Antibody Fv variants against a DUF5679 domain-containing protein

Target, a DUF5679 domain-containing protein from Anaerolineae: MTCFKCKRRFELDPIFVGFELHKLKKKNPSHYQAVCPACRAITKMSVKEMQAELDESAAEIEKMVADYEEEKAKAKAEKKAARKAKTEAKEEETVAEE

Starting Fv (chains H: and L:, each numbered sequentially): VH: QVQLQESGPGLVAPSQSLSITCTVSGFGSMLGYFNWVRQPPGKGLEWLGMISPQGTPFYNSALKSRLSISKDNSKSQVFLKMNSLHTDDTARYYCARAFQNYMDYWGQGTTLTVSS VL: DIVLTQSPASLSASVGETVTITCRASGNLDDYLAWYQQKQGKSPQLLVYYADYLEDGVPSRFSGSGSGTQYSLKINSLQPDDFGSYYCQHPFGSPDTFGGGTKLEIK

Here is the predicted structure of the unmutated complex.
């Protein structure tokens, strides 16, 4: 694609675009906001016009999304386990002082 | 998940140079934009610059003459270099990964003290 | 260059209250605004991006709003865990800019 501001050409990675659109799914945007790597200007890309490239990469996008969701679930579980362990340690400390 | 760890010299003299390394691990570790942000003691956040997935750096215009940002994808590392240090450069330095420039993962930060 | 002005600079509130922090910009942001929370001694954490998207894991009592040059972060039913500093950011500026911060103290 071509940056509307600096006119330099750059390539979008459809796998990464699909992953970023997953993070924006709440609003279901009609356009992807492509950041020019040379000047940081935003060029808006129609998701509908990108759909063929996104469909061709759908398996890789789904894998990246699944890996991301798995890592989030692990982090949430570790945070919950750490909070529980901290609570149990405080309870043990209190009992020992009695 | 993506994890970032900053490492730097801790204490340097004025007029010397700073080098800080951000080591990145976890899922898709070198994806996205990597940012450098600093925070002087008791003060707010200051954006220093970032590096694109393609390796293009962008700098805070007030500091750009003193900054160099680079990365090595094979080592999963992002680098910040700052020349001509002043005592005002004393701060905690963070690296952060961004999606669309929203910094969703931050390192713990490393403290730099510039003192004679 | 875009300048962000946060208000208030500090705020004290009781648990259960609703508070609002504002961020004003010197130019139109087109909703490119983020909010970060920083608890004392910790790294910043993303709360809100693109003006009103909540980051995953952020409690629904946080909400972002606004458009153009004026944006707000609202915290309903304030909890003790909400103590800390809050920063707005415009991530597509040149340079990217942070607001000056708002320190939220719980009574």
């Amino acid at each position: 694609m071509t940056c509307f501001k600096c006119k330099r050409r750059f390539e979008l990675d459809p796998i990464f675009v699909g992953f970023e659109l997953h993070k924006l799914k709440k609003k279901n945007p009609s356009h992807y906001q492509a950041v020019c790597p040379a000047c940081r200007a935003i060029t808006k890309m129609s998701v509908k016009e990108m759909q063929a490239e996104l469909d061709e990469s759908a398996a890789e996008i789904e894998k990246m999304v699944a890996d991301y969701e798995e890592e989030k679930a692990k982090a949430k579980a570790e945070k919950k386990a750490a909070r529980k362990a901290k609570t149990e340690a405080k309870e043990e400390e209190t009992v020992a002082e009695e | 998940q993506v994890q970032l760890q900053e490492s730097g010299p801790g204490l340097v003299a004025p007029s010397q140079s700073l080098s800080i390394t951000c080591t990145v691990s976890g899922f898709g570790s070198m994806l996205g934009y990597f940012n450098w942000v600093r925070q002087p003691p008791g003060k707010g956040l200051e954006w220093l610059g970032m590096i694109s997935p393609q390796g293009t750096p962008f700098y805070n215009s007030a500091l750009k003459s003193r900054l160099s940002i680079s990365k090595d994808n094979s080592k999963s590392q992002v680098f910040l270099k700052m020349n001509s240090l002043h005592t005002d450069d004393t701060a905690r330095y963070y690296c952060a990964r961004a999606f669309q420039n929203y910094m969703d993962y931050w390192g713990q930060g490393t403290t730099l003290t510039v003192s004679s | 260059d875009i300048v962000l002005t946060q208000s208030p600079a500090s705020l004290s509130a009781s648990v259960g209250e609703t508070v609002t922090i504002t961020c004003r910009a010197s130019g139109n942001l087109d909703d490119y605004l983020a909010w970060y929370q920083q608890k004392q001694g910790k790294s910043p954490q993303l709360l809100v991006y693109y003006a009103d998207y909540l980051e995953d894991g952020v409690p629904s009592r946080f909400s972002g709003s606004g458009s153009g040059t004026q944006y707000s972060l609202k915290i309903n039913s304030l909890q003790p865990d909400d103590f800390g500093s809050y920063y707005c950011q415009h991530p597509f500026g040149s340079p990217d800019t942070f607001g000056g911060g708002t320190k939220l103290e719980i009574k």

All structures and binding outcomes were predicted by computation, and none was measured.

The first variant changed H:Gly28 to Tyr and H:Thr56 to Ser, and the modelled interface improved. In CDR-H1, where glycine had made no steady contact, tyrosine lay against target Met64 and Asp67 and hydrogen-bonded to the latter. H:Ser56 simply kept the contact with target Pro37, so the new ring was the likelier cause. This became the current lead.

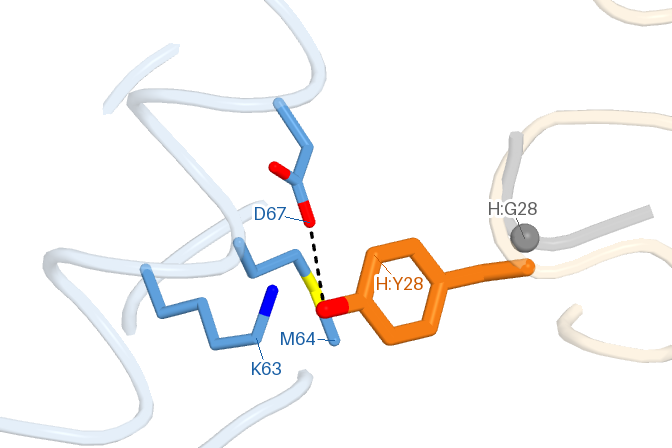
H:Gly28 to Tyr is shown by target Met64 and Asp67 (old residue gray, new orange, target blue). Dashes in these pictures mark polar contacts in a single prediction; the text goes by what most predictions agree on, which may be fewer bonds.

Changing H:Gly32 to Tyr, H:Met50 to Asp and H:Asp104 to Ser was predicted to destabilize the complex. No reliable pose emerged. Possible costs were crowding near target Phe16, lost methionine packing against target Arg40 and removal of the salt bridge to target Lys23.

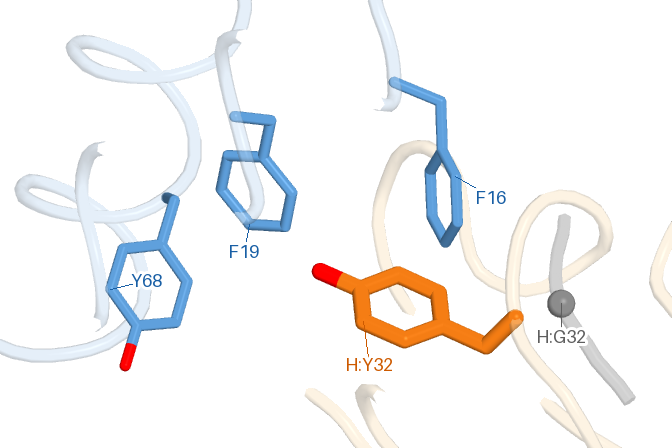
H:Gly32 to Tyr appears beside target Phe16, Phe19 and Tyr68.

With H:Tyr28 to Ala and L:Pro91 to Asp, predicted affinity decreased sharply. The binder could not be placed confidently. Alanine lacked the ring that had met target Met64 and Asp67, while replacing proline may have loosened a CDR-L3 backbone that bonded to target Arg40.

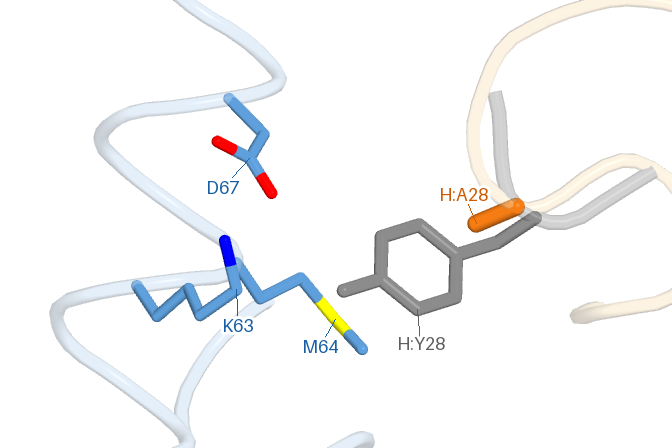
H:Tyr28 to Ala is drawn with target Met64 and Asp67.

Combining H:Tyr28 to Ser, H:Gln100 to Ser and L:Phe92 to Asp was expected to reduce affinity. The pose was uncertain, but the edits removed rings that had covered target Met64, Val35 and Ile42, and shortened a CDR-H3 side chain that had reached the backbone of target Gln33.

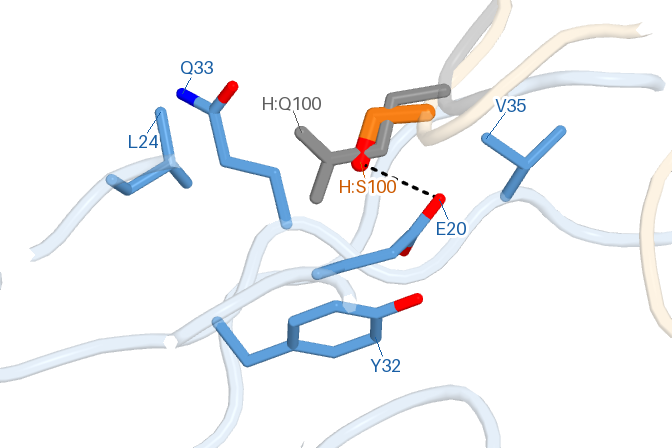
H:Gln100 to Ser appears with target Glu20 and Gln33.

H:Phe27 to Ile with H:Gln100 to Arg was predicted to be very harmful. No dependable structure resulted. Isoleucine may have poorly replaced the ring nestled among target Phe19, Asp67, Tyr68 and Glu71, and arginine may not have reproduced glutamine's hydrogen bonds.

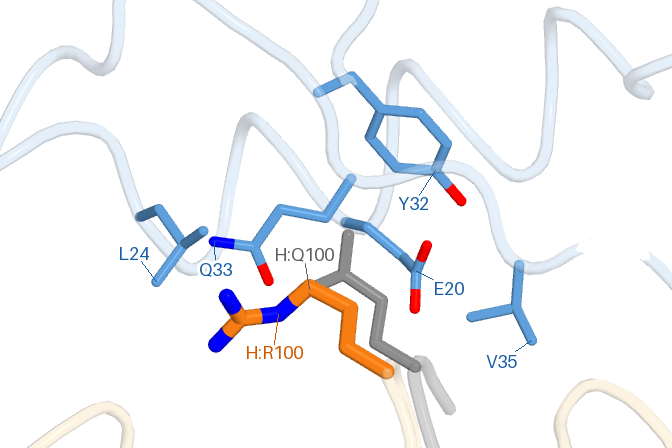
H:Gln100 to Arg is shown near target Glu20 and Gln33.

When H:Gln100 to Arg came with L:Tyr49 to Trp and L:Asp52 to Glu, predicted affinity fell steeply. The pose was again unresolved. The light-chain edits put at risk a hydrogen bond to the backbone of target Lys23 and a salt bridge to target Lys27. Arginine was common to two large setbacks, though never tested alone.

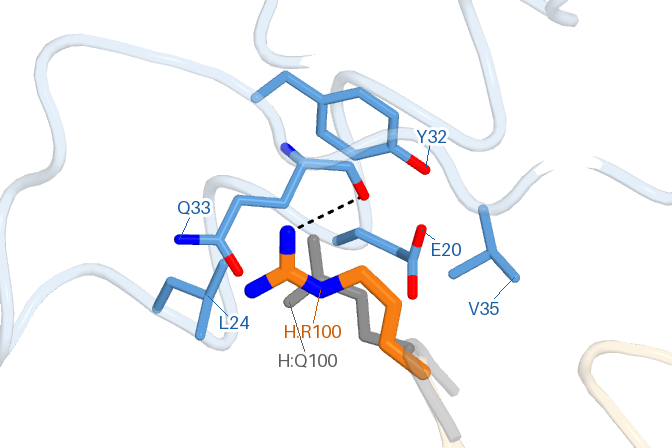
H:Gln100 to Arg appears among target Glu20, Leu24 and Gln33.

The next variant changed H:Asp104 to Glu and L:Pro91 to Trp, and predicted affinity increased greatly. The longer CDR-H3 acid kept the salt bridge to target Lys23 and added a hydrogen bond to target Tyr68, despite approaching the like-charged target Glu20. Tryptophan only brushed target Gln33 and Ile42, but H:Gln100 gained contacts with target Tyr32 and Val35. Both extra reach and loop rearrangement may have contributed. This became the current lead.

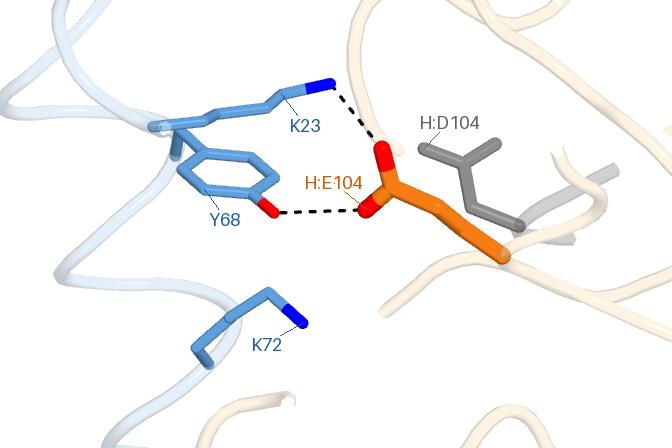
H:Asp104 to Glu is drawn with target Lys23, Tyr68 and Lys72.

After H:Ser56 to Tyr, H:Tyr105 to Arg and L:Tyr32 to Asn, the modelled interface deteriorated. Neither new heavy-chain residue made steady contact. In CDR-L1, asparagine traded packing against target Gln33 and Ile42 for a hydrogen bond to that glutamine. H:Phe27 also lost target Phe19 and Tyr68, a plausible cost.

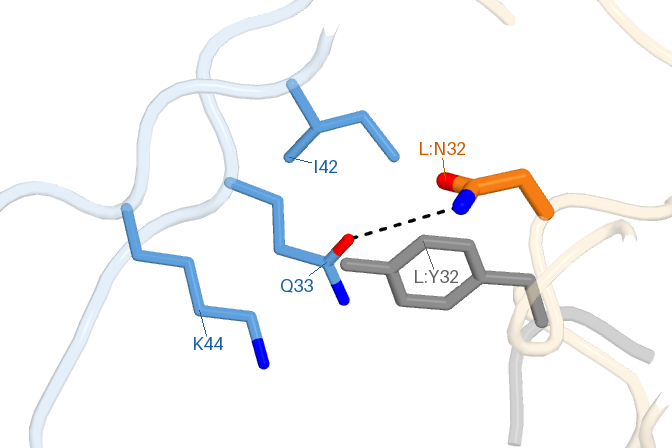
L:Tyr32 to Asn appears beside target Gln33 and Ile42.

Reverting H:Glu104 to Asp and L:Trp91 to Pro, together with L:Tyr32 to Asn, was predicted to destabilize the complex strongly. Proline recovered its backbone bond to target Arg40, but the shorter acid no longer bonded to target Tyr68. This supported the value of the glutamate and tryptophan pair without separating them.

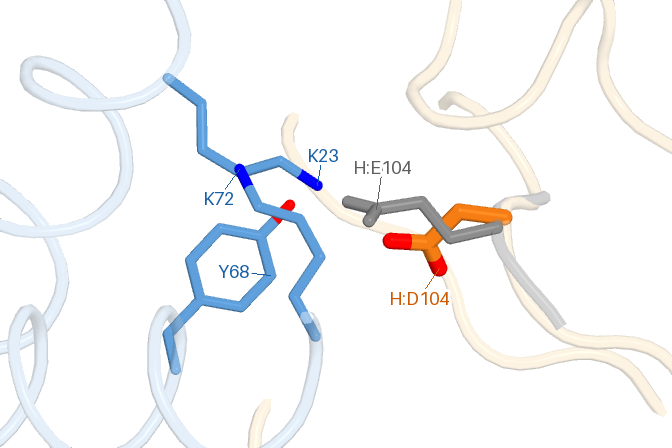
H:Glu104 to Asp is shown with target Lys23 and Tyr68.

H:Tyr28 to Phe, H:Leu31 to Asn and L:Tyr53 to Ser were together expected to reduce affinity markedly. The heavy-chain positions still touched target Met64 and Phe16, although a polar amide probably suited that phenylalanine less than leucine had. In CDR-L2, serine hardly reached target Leu24 and Lys27, against which tyrosine had rested.

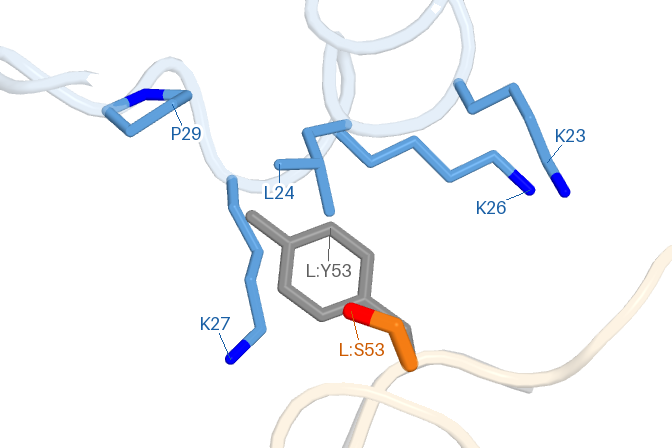
L:Tyr53 to Ser appears near target Leu24 and Lys27.

Pairing H:Pro57 to Ala with L:Pro95 to Gln made the modelled interface deteriorate badly. Neither proline had steadily touched the target, and glutamine only grazed target Arg40. The mixed contact changes elsewhere did not explain so large a loss, though the prolines may have supported loop shape.

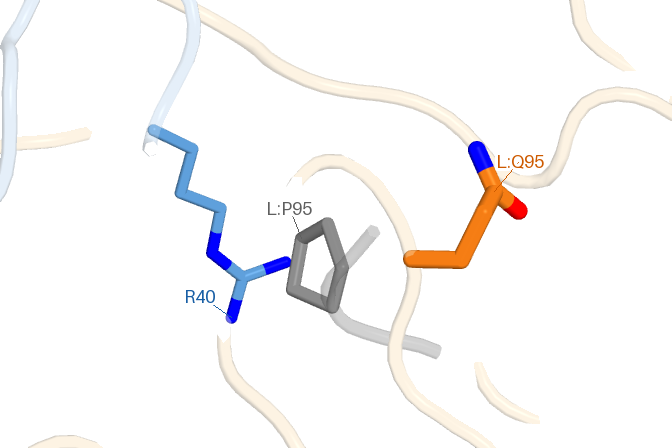
L:Pro95 to Gln is drawn beside target Arg40.

Changing H:Asn101 to Phe, L:Tyr32 to Asn and L:Phe92 to Asp was expected to enhance affinity. The CDR-H3 position exchanged a hydrogen bond to target Arg40 for packing across target Gln33, Val35 and Ile42, a largely nonpolar strand surface suited to a ring. L:Asn32 bonded to target Gln33, while L:Asp92 made only slight contact. Both light-chain edits had appeared in poorer variants, suggesting that phenylalanine helped by covering the surface L:Tyr32 vacated. All three edits entered the current lead.

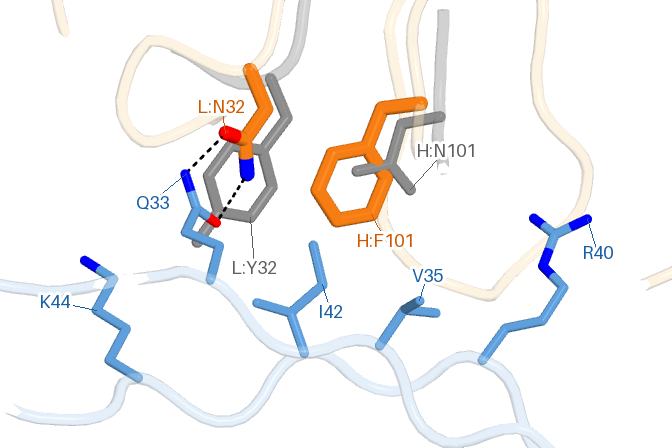
H:Asn101 to Phe and L:Tyr32 to Asn appear with target Gln33, Val35 and Ile42.

With H:Pro53 to Leu, L:Gly93 to Ser and L:Pro95 to Gln, predicted affinity decreased. Leucine reached target Phe16, serine met target Ala41 and bonded to the backbone of target Ile42, and glutamine's backbone bonded to target Arg40. However, H:Phe99 lost target Tyr68 and H:Phe101 lost target Gln33, which perhaps outweighed the gains.

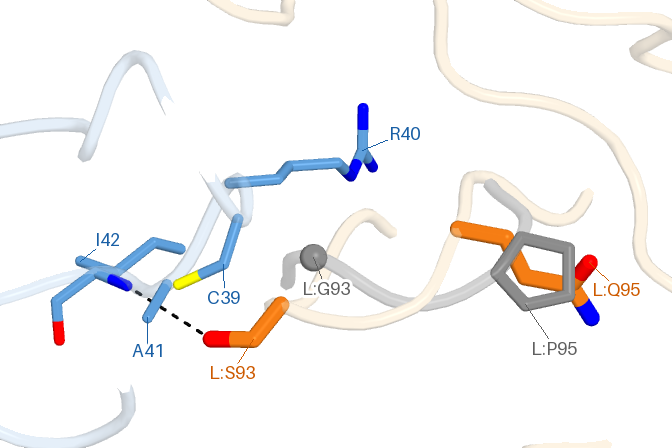
L:Gly93 to Ser and L:Pro95 to Gln are shown with target Arg40, Ala41 and Ile42.

L:Gly93 to Ser and L:Pro95 to Gln, this time with H:Ser52 to Thr, were predicted to be harmless but no help. L:Ser93 made the same new contacts, while L:Gln95 and H:Thr52 merely skimmed target Arg40 and Pro37, respectively. The CDR-H3 rings kept their packing, possibly explaining the milder result. The current lead stayed.

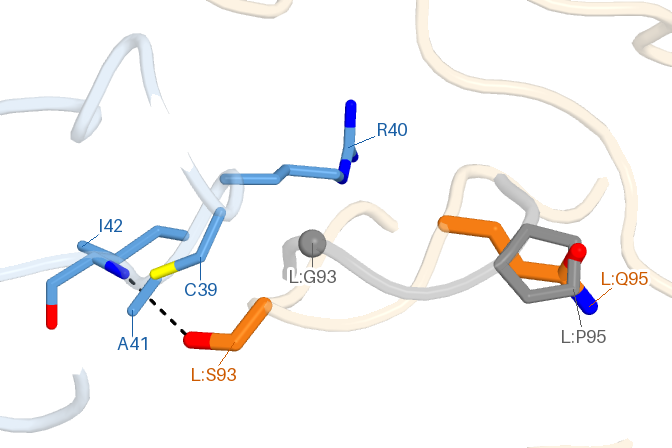
L:Gly93 to Ser and L:Pro95 to Gln appear by target Arg40 and Ala41.

Joining L:Asp30 to Gly with L:Gly93 to Ser and L:Pro95 to Gln was predicted to be harmful. Glycine removed a salt bridge to target Lys44, and the CDR-H3 rings again lost target Tyr68 and Gln33. Either loss could have been responsible.

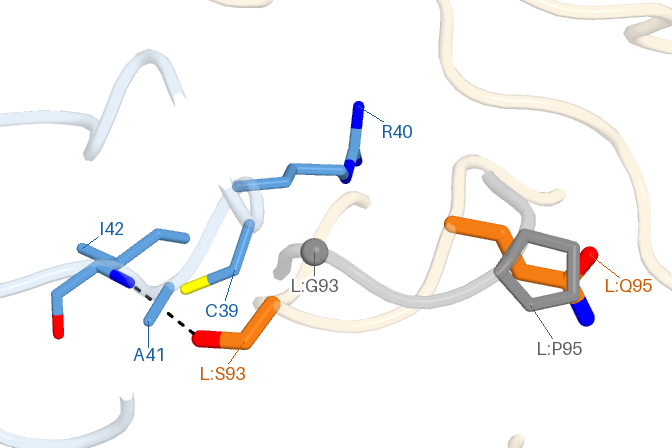
L:Gly93 to Ser and L:Pro95 to Gln are drawn near target Arg40 and Ile42.

H:Tyr33 to Trp, H:Tyr102 to Phe and L:Tyr53 to Leu left predicted affinity about the same. Tryptophan spread over target Val35, Pro37 and Arg40, and H:Phe102 remained peripheral. Leucine still packed against target Leu24 and Lys27 but gave up a hydrogen bond and contact with target Lys26. Gains and losses may have cancelled, and the edits were not kept.

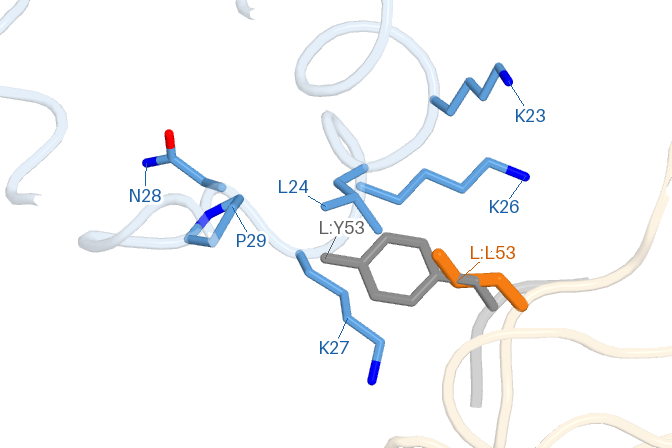
L:Tyr53 to Leu appears with target Leu24, Lys26 and Lys27.

After H:Tyr28 to Ile, H:Tyr102 to Gln and L:Tyr50 to Arg, the modelled interface deteriorated greatly. Isoleucine lost target Met64, and neighboring H:Phe27 lost target Phe19, Met64 and Tyr68, suggesting that CDR-H1 had come unseated. H:Gln102 stayed marginal. Arginine still touched target Leu24, but its charge may have suited this lysine-rich region poorly.

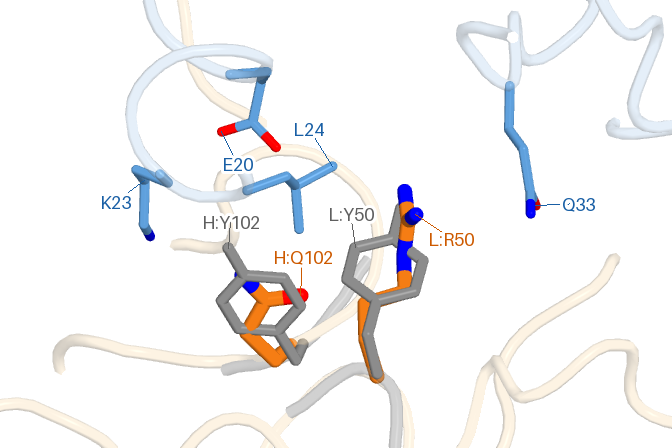
L:Tyr50 to Arg and H:Tyr102 to Gln are shown by target Lys23 and Leu24.

The best design carried H:Tyr28, H:Ser56, H:Phe101, H:Glu104, L:Asn32, L:Trp91 and L:Asp92. Its interface was confidently modelled, and its predicted affinity was far above that of the starting Fv.

Final Fv: VH: QVQLQESGPGLVAPSQSLSITCTVSGFYSMLGYFNWVRQPPGKGLEWLGMISPQGSPFYNSALKSRLSISKDNSKSQVFLKMNSLHTDDTARYYCARAFQFYMEYWGQGTTLTVSS VL: DIVLTQSPASLSASVGETVTITCRASGNLDDNLAWYQQKQGKSPQLLVYYADYLEDGVPSRFSGSGSGTQYSLKINSLQPDDFGSYYCQHWDGSPDTFGGGTKLEIK

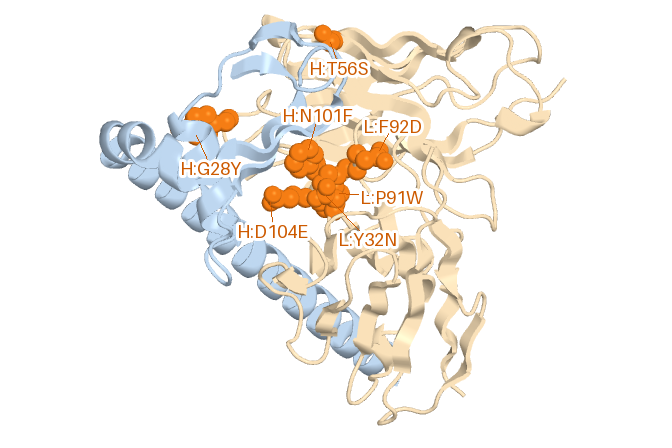
The final complex is shown with the target pale blue, the binder pale orange and the changed side chains as orange spheres.

The predictions favored aromatic or nonpolar side chains at H:Phe27, H:Tyr28, H:Leu31 and H:Phe99 against the target's helical patch of Phe16, Phe19, Met64 and Tyr68. On the target's strands, they favored the H:Phe101 ring over Val35 and Ile42, with the amides H:Gln100 and L:Asn32 bonding to Gln33. L:Tyr53 appeared to need enough bulk to cover target Leu24 and Lys27. Acids suited the surrounding positive charges: H:Glu104, which arrived with L:Trp91, paired with target Lys23 and Lys72, while L:Asp52, L:Asp30 and L:Asp96 paired with target Lys27, Lys44 and Arg40, respectively.

The predictions disfavored variants that shrank the CDR-H1 rings, replaced H:Gln100, removed salt bridges or introduced arginine, and extra peripheral contacts did not pay when central packing was lost. Because edits always came in groups, these preferences for individual positions remained inferences.